Mutating a minibinder against the Doc toxin

The target is the death on curing protein, or Doc toxin, from Anaerolineales.

Target sequence: MVAEVTLKQGQIWWTQPPEMTQPQPVLIIQSDAFNRSLLETAVCVPLSPDWKLAPAPGNVLIAQSDSGLPKACVANVAQVITLDRRFLTEYVGTVTPFILESVLDGVQLVFGRGREL

Starting binder sequence: SEVRLLAQNLGVGGRILANVKEENLNRADIAALLRVMRVLATILAETSGEAEKYRRIAALVDRALEEYPDEGDVDWSWSPESIEEWRRRR

Co-folded model of the target and the binder:
């Protein structure tokens, strides 16, 4: 069943690239048009358990109940990363459209194209 | 609520809480949020030119934290133990 989960925007996955000593969750922000393509990578935002990051402009606090993670986390939008899809090891859950839009707005702010928050 | 009012006084109330319903916050979540506000109040007291305002807000946050003494140790990591427990419950 896990092998049949298709990559979609708004999904949260555990990931552990070779340089990481511990798994880290990421939120897929890559659009589904790109997810359906032959690209081997996914554009993601890391999810941090460190709530001290929450006040940073554009960051989004996500409750445990909304993410399916073991505790609440902060989407750290300034740390947009691209990962090989093979490092997406374990599906966690999918955020609501409202949370996804909040994260995308934060990413836009980082790029200097965002709405006022 | 008292948490929302303190967040508004720090200029972050709508943004931080926009994606989180207050009724879904447990005691540990509220304590963690208050600790974030405490850090922010310290930074703003040192940088904003309104030091007395933010030191007063810091004191109010400290008093609010007195209601959460059992939440003193916050784990800021994705610990192997919590990940393993999460896997067992799936």
């Amino acid at each position: 069943m896990v092998a049949e989960v298709t990559l979609k925007q708004g999904q949260i996955w555990w990931t552990q690239p070779p340089e990481m000593t511990q798994p880290q969750p990421v939120l897929i922000i890559q659009s589904d048009a790109f997810n359906r393509s032959l690209l081997e990578t996914a554009v993601c935002v890391p999810l941090s358990p460190d709530w001290k990051l929450a006040p940073a402009p554009g960051n989004v606090l996500i409750a445990q109940s909304d993410s399916g993670l073991p505790k609440a986390c902060v989407a750290n939008v300034a740390q947009v990363i691209t990962l090989d899809r093979r490092f997406l090891t374990e599906y966690v859950g999918t955020v609501t459209p409202f949370i996804l839009e909040s994260v995308l707005d934060g990413v836009q702010l980082v790029f200097g194209r965002g709405r006022e928050l | 609520s008292e948490v929302r009012l303190l967040a508004q006084n720090l200029g972050v109330g709508g943004r931080i809480l926009a994606n989180v319903k207050e009724e879904n916050l447990n005691r540990a979540d509220i304590a963690a949020l208050l600790r974030v506000m405490r850090v922010l109040a310290t930074i703003l007291a040192e940088t904003s030119g309104e030091a007395e305002k933010y030191r007063r807000i810091a004191a109010l946050v400290d008093r609010a934290l007195e209601e959460y003494p059992d939440e003193g140790d916050v784990d800021w990591s994705w610990s192997p133990e919590s990940i393993e427990e999460w896997r067992r419950r799936r």

Every structure here is a computed model, and every binding outcome is a prediction rather than a measurement.

The first candidate makes A18G and W86S in the starting design, our initial incumbent. Binder Ala18 grazes target Phe98, while binder Trp86, in helix 4, rests against target Trp14, Pro70, Glu90 and Val92 and hydrogen-bonds to the Gly68 backbone. The prediction is that the pair weakens binding, so the incumbent stays. The variant cannot be placed reliably. Serine probably leaves the tryptophan's broad patch uncovered, though glycine may also loosen helix 1.

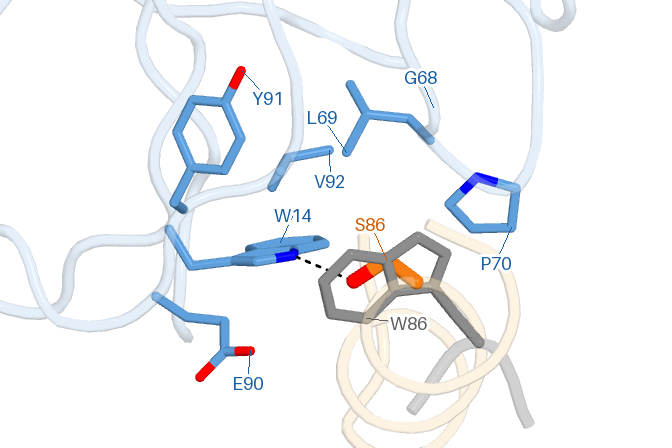
W86S, with the old side chain in gray, the new one in orange, and target residues including Trp14, Pro70 and Val92 in blue. Here and below, any dashes link polar atoms that lie close in one sampled model; some don't hold up in repeat predictions, and the text doesn't count them.

D75A and R87N alter two charged binder residues: Asp75 holds target Lys71 by a salt bridge and a backbone hydrogen bond, and Arg87 pairs with target Glu90. This variant is predicted to engage the target less strongly than the incumbent and is dropped. Its pose is uncertain. Giving up both charge pairs is a plausible cause, but their shares cannot be separated.

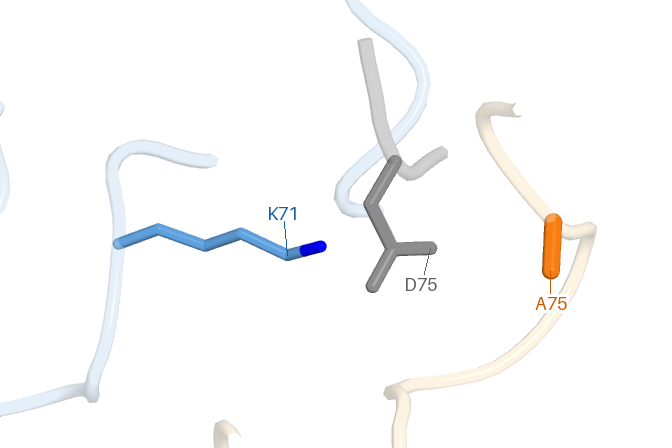
D75A beside target Lys71, with the variant overlaid on the earlier pose.

Next come R15F and D29I. Binder Arg15, in helix 1, hydrogen-bonds to the backbone of target Pro55, and binder Asp29, in helix 2, brushes target Ala72. Should these be adopted, the target is expected to be held more weakly, so neither is kept. No dependable complex emerges. Phenylalanine cannot donate arginine's hydrogen bond, which may matter in this particular pose.

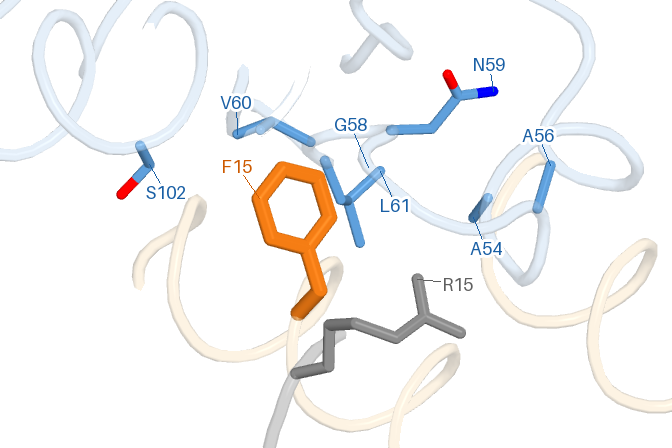
R15F overlaid on the earlier pose, near target Ala54, Asn59, Val60 and Leu61.

V36F changes a helix 2 valine lying against target Trp51 and Pro55, and D75W replaces the binder's partner for target Lys71. Candidate versus incumbent in predicted binding: advantage to the incumbent. The model settles on no clear arrangement. Either large ring might crowd the interface, and the aspartate's charge is lost too.

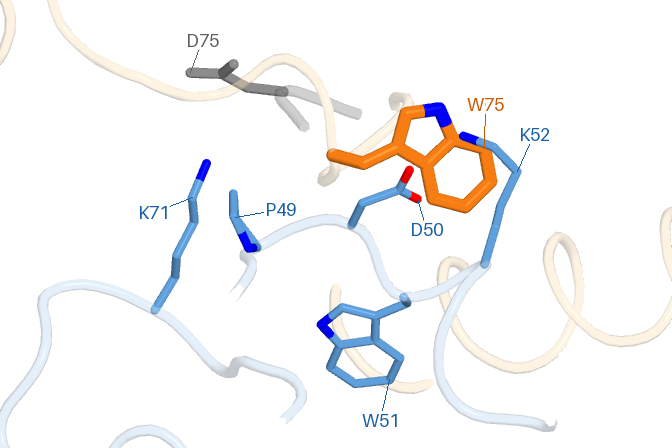
D75W overlaid on the earlier pose, among target Asp50, Trp51, Lys52 and Lys71.

E2Q and S77Y change binder Glu2, which has no lasting target contact, and binder Ser77, a loop residue with a backbone hydrogen bond to target Lys71. The expectation is that they strengthen binding, and this candidate becomes the incumbent. Gln2 stays free, while Tyr77 lies against target Gln24. Binder Val39, Val74 and Trp76 gain contacts with target Trp51, Asp50 and Pro46 respectively, although others go, including binder Asp75's backbone bond to target Lys71. The ring may help reseat the loop, but its effect is not isolated from that of E2Q.

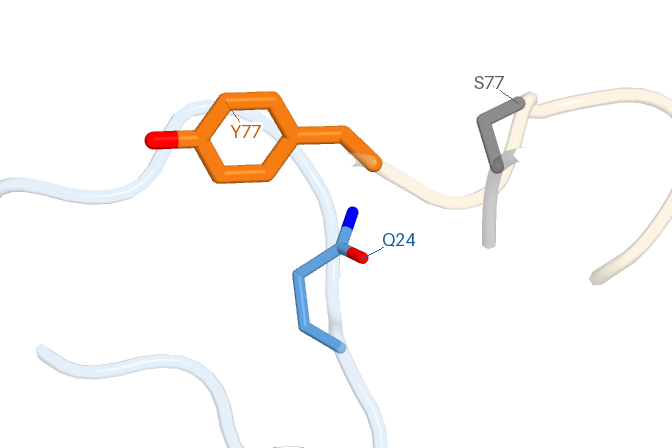
S77Y beside target Gln24, with the old binder overlaid on the new pose.

N26Y and W78A both fall in binder loops. Asn26 only skims target Gln64, whereas Trp78 nestles among target residues including Trp14, Pro25, Pro49, Leu69, Pro70 and Cys73 and hydrogen-bonds to the Leu47 backbone. The variant is computed to engage the target less strongly than the incumbent and is discarded. It has no trustworthy pose, most likely because a methyl group cannot fill this largely nonpolar pocket.

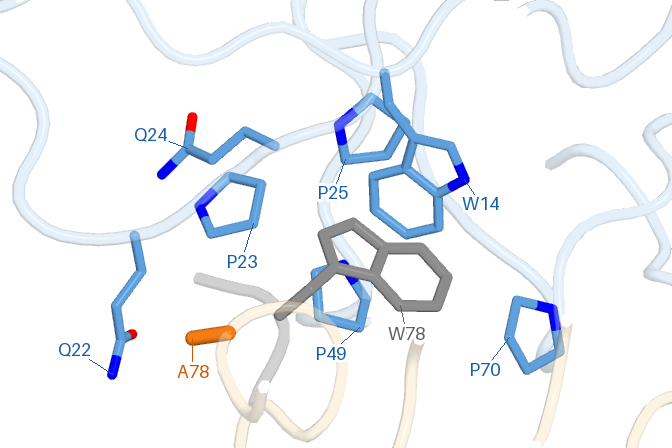
W78A among target residues including Trp14, Pro25, Pro49 and Pro70.

W78L revisits that pocket alongside N19M, which replaces a binder asparagine that bonds to the backbone of target Leu61 and touches target Phe98 and Ile99. Should both be adopted, the predicted hold is far weaker, so the incumbent stands. The variant's placement is unresolved. Leucine is hydrophobic but lacks the indole's flat face and hydrogen-bond donor, so greasiness alone may not suffice. Losing the asparagine's bond could add to the cost.

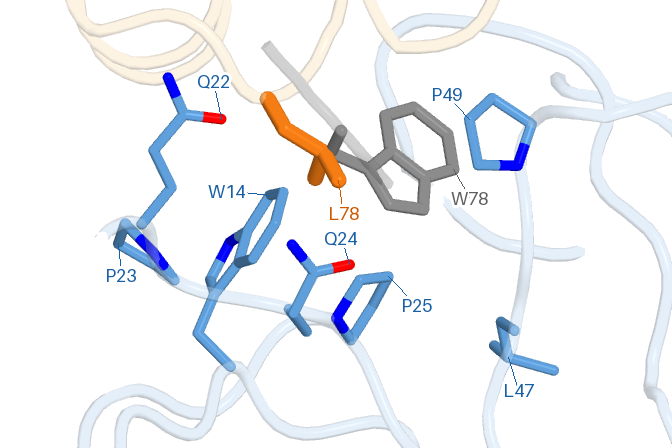
W78L with target residues including Trp14, Pro25, Leu47 and Pro49.

N26Y returns with D75I. In this incumbent, binder Asn26 grazes target Gln64, and binder Asp75 only brushes target Ser48, Pro49 and Asp50. Set against the incumbent for modelled binding, the candidate loses and is left behind. No convincing pose is found, and such faint contacts do not explain the loss. Aspartate may suit the loop's shape or solvent exposure, though it has never been changed alone.

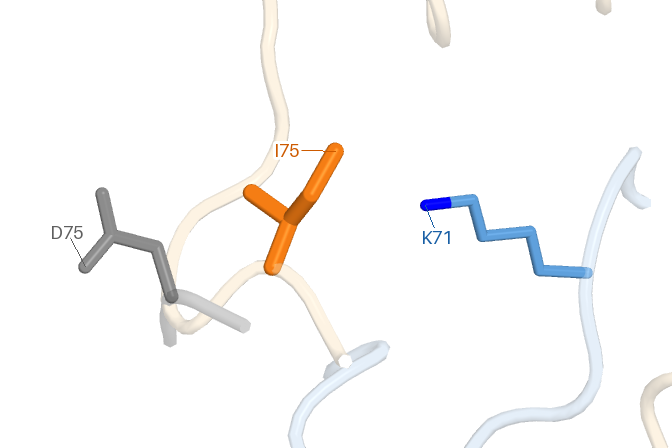
D75I near target Lys71, with the variant overlaid on the earlier pose.

V20A and S82M act at the margins: binder Val20 lightly touches target Ala63 and Asp66, and binder Ser82, in helix 4, just reaches target Pro70 and Lys71. The prediction is that they strengthen binding greatly, making this the new incumbent. Ala20 keeps no regular contact, while Met82 packs against target Pro70 and Lys71, plausibly because its long nonpolar chain suits a proline ring and a lysine's hydrocarbon stem. The pose also shifts. Binder Ala18 and Asn19 leave target Phe98, binder Arg4 forms a salt bridge with target Asp105, and binder Leu5 meets target Gly58 and Ser102. Either mutation could underlie this reseating of helix 1.

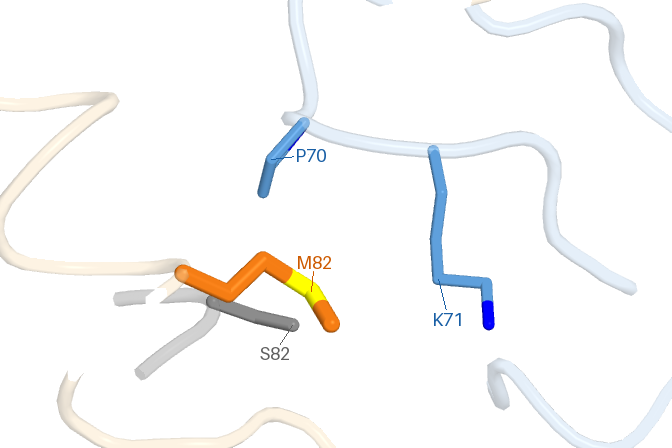
S82M beside target Pro70 and Lys71.

N9D and L33K follow. In the shifted pose, binder Asn9 hydrogen-bonds to the backbones of target Ala54, Asn59 and Leu61, and binder Leu33 leans on target Trp51. The variant is predicted to engage the target far less strongly than the incumbent and is rejected. Asp9 disengages, Lys33 moves to target Leu61, and the binder slides, losing the contacts just gained by Arg4 and Leu5. Aspartate cannot donate hydrogen bonds to backbone carbonyls, a likely cause, though swapping leucine for a charge may also hurt.

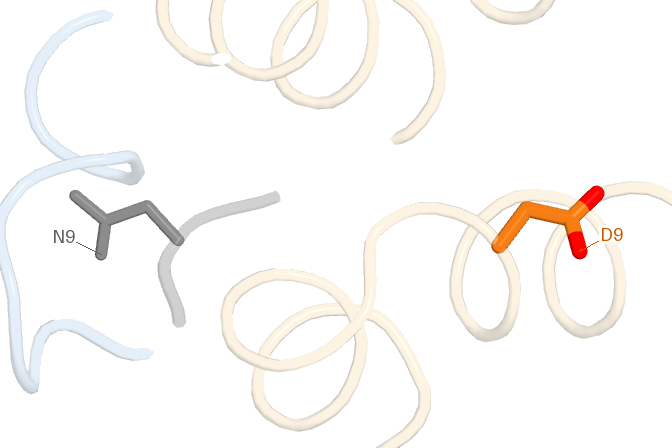
N9D, with the old binder overlaid on the new pose and no target residue close enough to draw.

D29A and V36M change helix 2 residues that both touch target Trp51, with the valine also reaching target Pro55. Should they be adopted, the target is expected to be held about as tightly, and the incumbent remains. Ala29 retains its contact, while Met36 turns to target Ala54. The aspartate's charge appears dispensable, and flexible methionine seems able to find alternative packing.

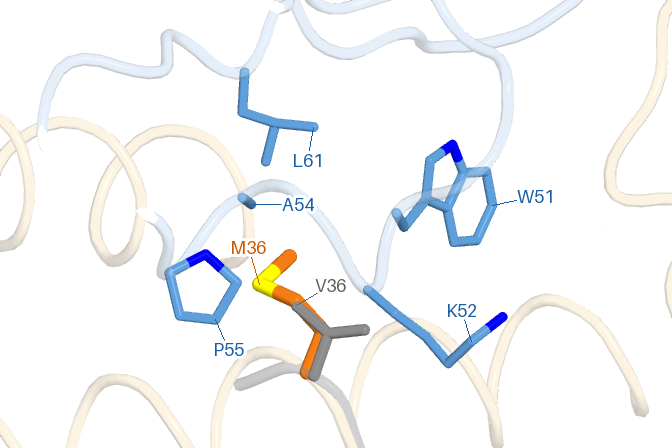
V36M near target Trp51, Ala54 and Pro55.

L40V shortens a binder leucine resting on target Pro55, and R87L replaces the arginine paired with target Glu90. Candidate versus incumbent in computed binding: roughly a tie, so neither mutation is retained. Val40 still meets the proline, and binder Leu87 and Trp86 both pack against the glutamate. The salt bridge therefore looks optional here, perhaps offset by packing.

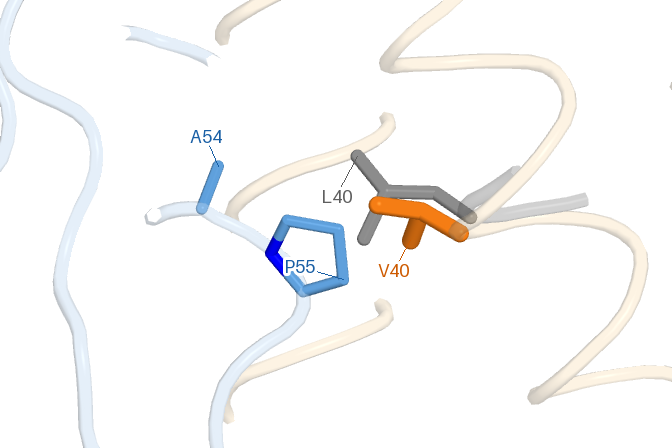
L40V beside target Ala54 and Pro55.

N9H replaces the binder asparagine bonded to the target backbone, and S79N a loop serine that skims target Gln22. The expectation is that they weaken binding sharply, so the incumbent stays. His9 still touches target Val60 and Leu61 and bonds to Asn59, but the bonds to target Ala54 and Leu61 disappear, as does binder Arg4's salt bridge. Asn79 has no persistent partner. A bulkier ring probably cannot reproduce the compact amide's bonding geometry.

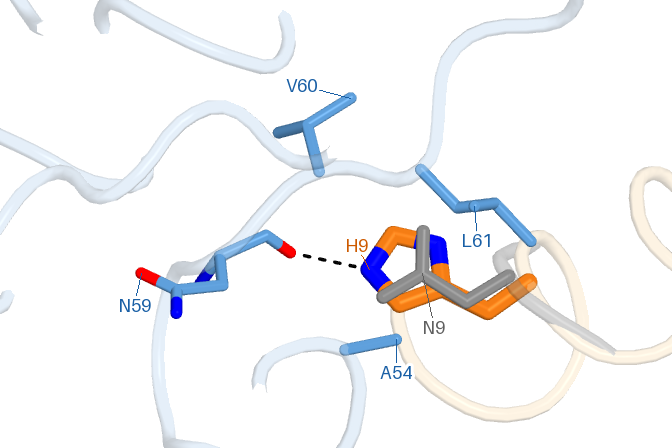
N9H among target Ala54, Asn59, Val60 and Leu61.

V12E and L40I alter binder residues that lie on target Leu61 and Pro55, respectively. The variant is modelled to engage the target about as strongly as the incumbent and is not taken forward. Glu12 keeps its leucine contact despite approaching the like charge of target Asp66, and Ile40 covers target Ala54 and Pro55. Glutamate's hydrocarbon stem may stand in for valine.

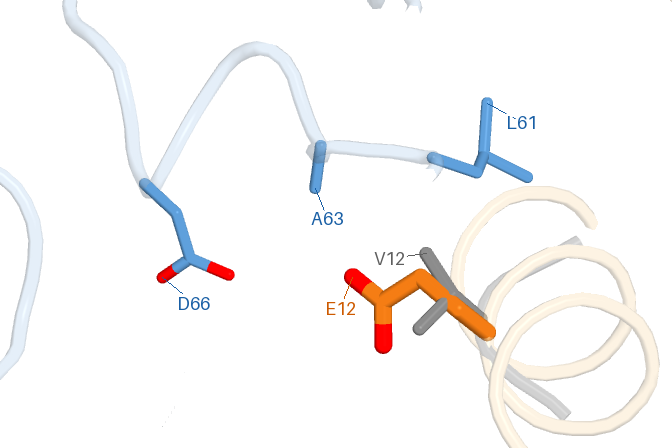
V12E with target Leu61, Ala63 and Asp66.

T47S changes a binder threonine with no stable target contact, and I83L a helix 4 isoleucine against target Trp14 and Pro23. With both adopted, the predicted hold is about the same, leaving the incumbent in place. Leu83 keeps both partners, and binder Trp86 adds contact with target Glu90. This patch seems to accept either branching pattern.

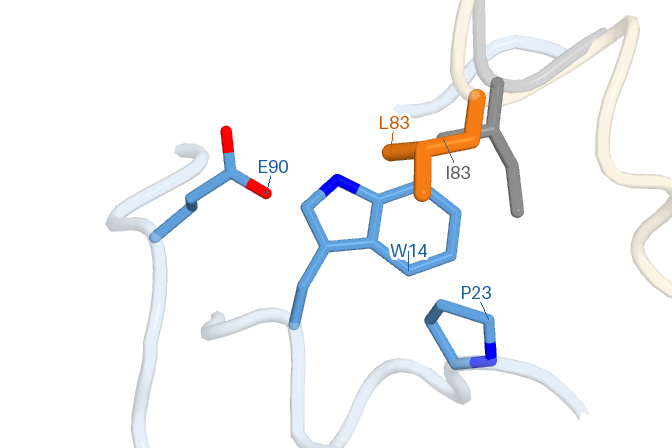
I83L near target Trp14, Pro23 and Glu90.

Q2F and R15H both lie in helix 1, where binder Gln2 touches target Pro57 and binder Arg15 now pairs with target Asp66. Candidate against incumbent, predicted binding is about even, and the incumbent is kept. Phe2 spans target Pro57 and Leu109, His15 loses regular contact, and binder Trp78 gains a backbone hydrogen bond to target Gln22. The gains may balance the lost salt bridge, or none may matter much.

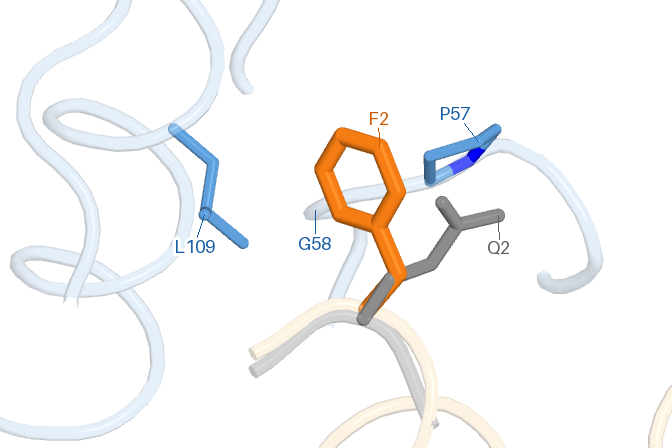
Q2F beside target Pro57, Gly58 and Leu109.

E23M comes with V36Q. Binder Glu23, in a loop, rests on target Ala63 and Gln64 and hydrogen-bonds to Gln64 and Ser65, while binder Val36 sits on target Trp51 and Pro55. The prediction is that the pair weakens binding greatly, and it is dropped. The complex cannot be modelled with confidence. Methionine would forfeit glutamate's hydrogen bonds, and glutamine brings a polar amide to a nonpolar patch, so either could be responsible.

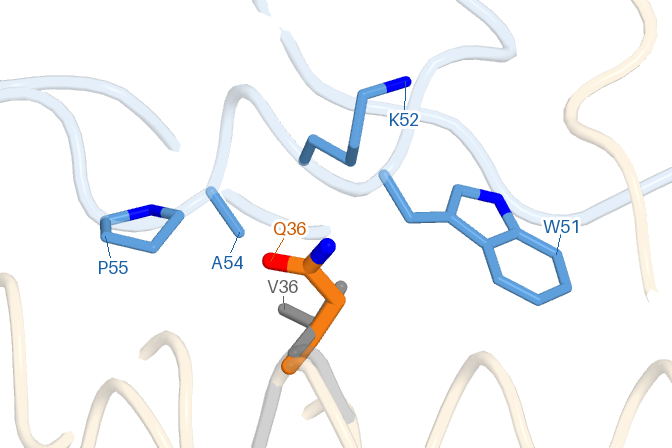
V36Q overlaid on the earlier pose, near target Trp51, Lys52, Ala54 and Pro55.

E22N and P80A change binder Glu22, which grazes target Gln64, and binder Pro80, which rests on target Gln22. The variant is expected to engage the target about as strongly as the incumbent, which stays. Asn22 remains marginal, and Ala80 only brushes the proline's former partner. Both sites appear peripheral.

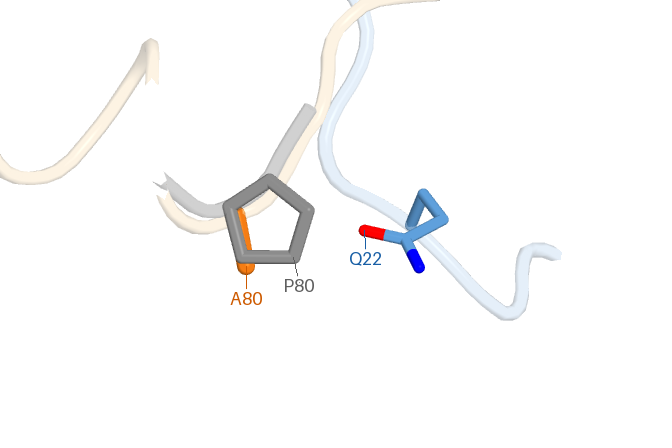
P80A beside target Gln22.

E22G removes that same glancing binder glutamate, and M82I replaces the methionine lying on target Pro70 and Lys71. Should they be adopted, the computed hold is about equally tight, so the incumbent is unchanged. Gly22 still skims target Gln64, and Ile82 keeps both of methionine's partners, suggesting that nonpolar bulk matters more here than exact shape.

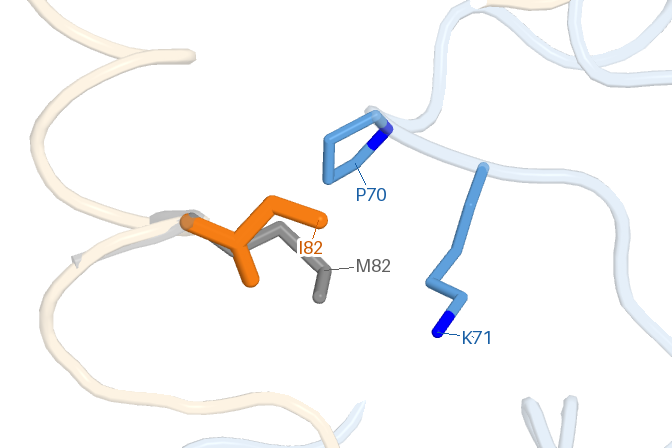
M82I against target Pro70 and Lys71.

The best design overall is the ninth candidate, which carries E2Q, V20A, S77Y and S82M. It is predicted to bind far better than the start, and its interface is modelled with confidence.

Final binder sequence: SQVRLLAQNLGVGGRILANAKEENLNRADIAALLRVMRVLATILAETSGEAEKYRRIAALVDRALEEYPDEGDVDWYWSPEMIEEWRRRR

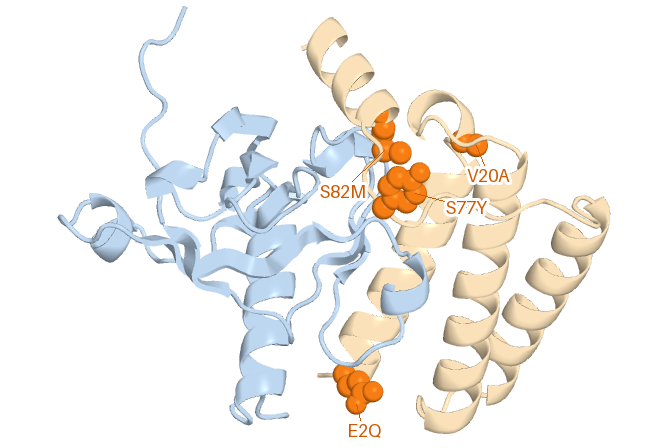
The whole final complex, with the target in pale blue, the binder in pale orange and side chains that differ from the start as orange spheres.

Because mutations come in pairs, the preferences of single positions are inferences. The predictions favor a binder with Trp78 filling the pocket between target Trp14, Pro49 and Pro70 and Trp86 covering the neighboring patch, each also bonding to target backbone. They favor Asn9 against the backbone of target Ala54, Asn59 and Leu61, and probably Glu23 beside target Gln64 and Ser65.

Around these anchors, the models favor nonpolar binder side chains with some freedom of shape: methionine or isoleucine at 82, isoleucine or leucine at 83, valine or methionine at 36, and leucine, valine or isoleucine at 40. Tyr77 and Ala20 accompany predicted gains and are worth keeping, as is Asp75, whose replacements all accompany losses. In the final pose, binder positions 2, 12, 15, 22, 29, 80 and 87 tolerate the changes tried. The predictions disfavor shrinking either anchoring tryptophan, disturbing the hydrogen bonds of Asn9 or Glu23, and putting a large ring, an amide or a charge in place of helix 2's aliphatic contacts with target Trp51 and Pro55.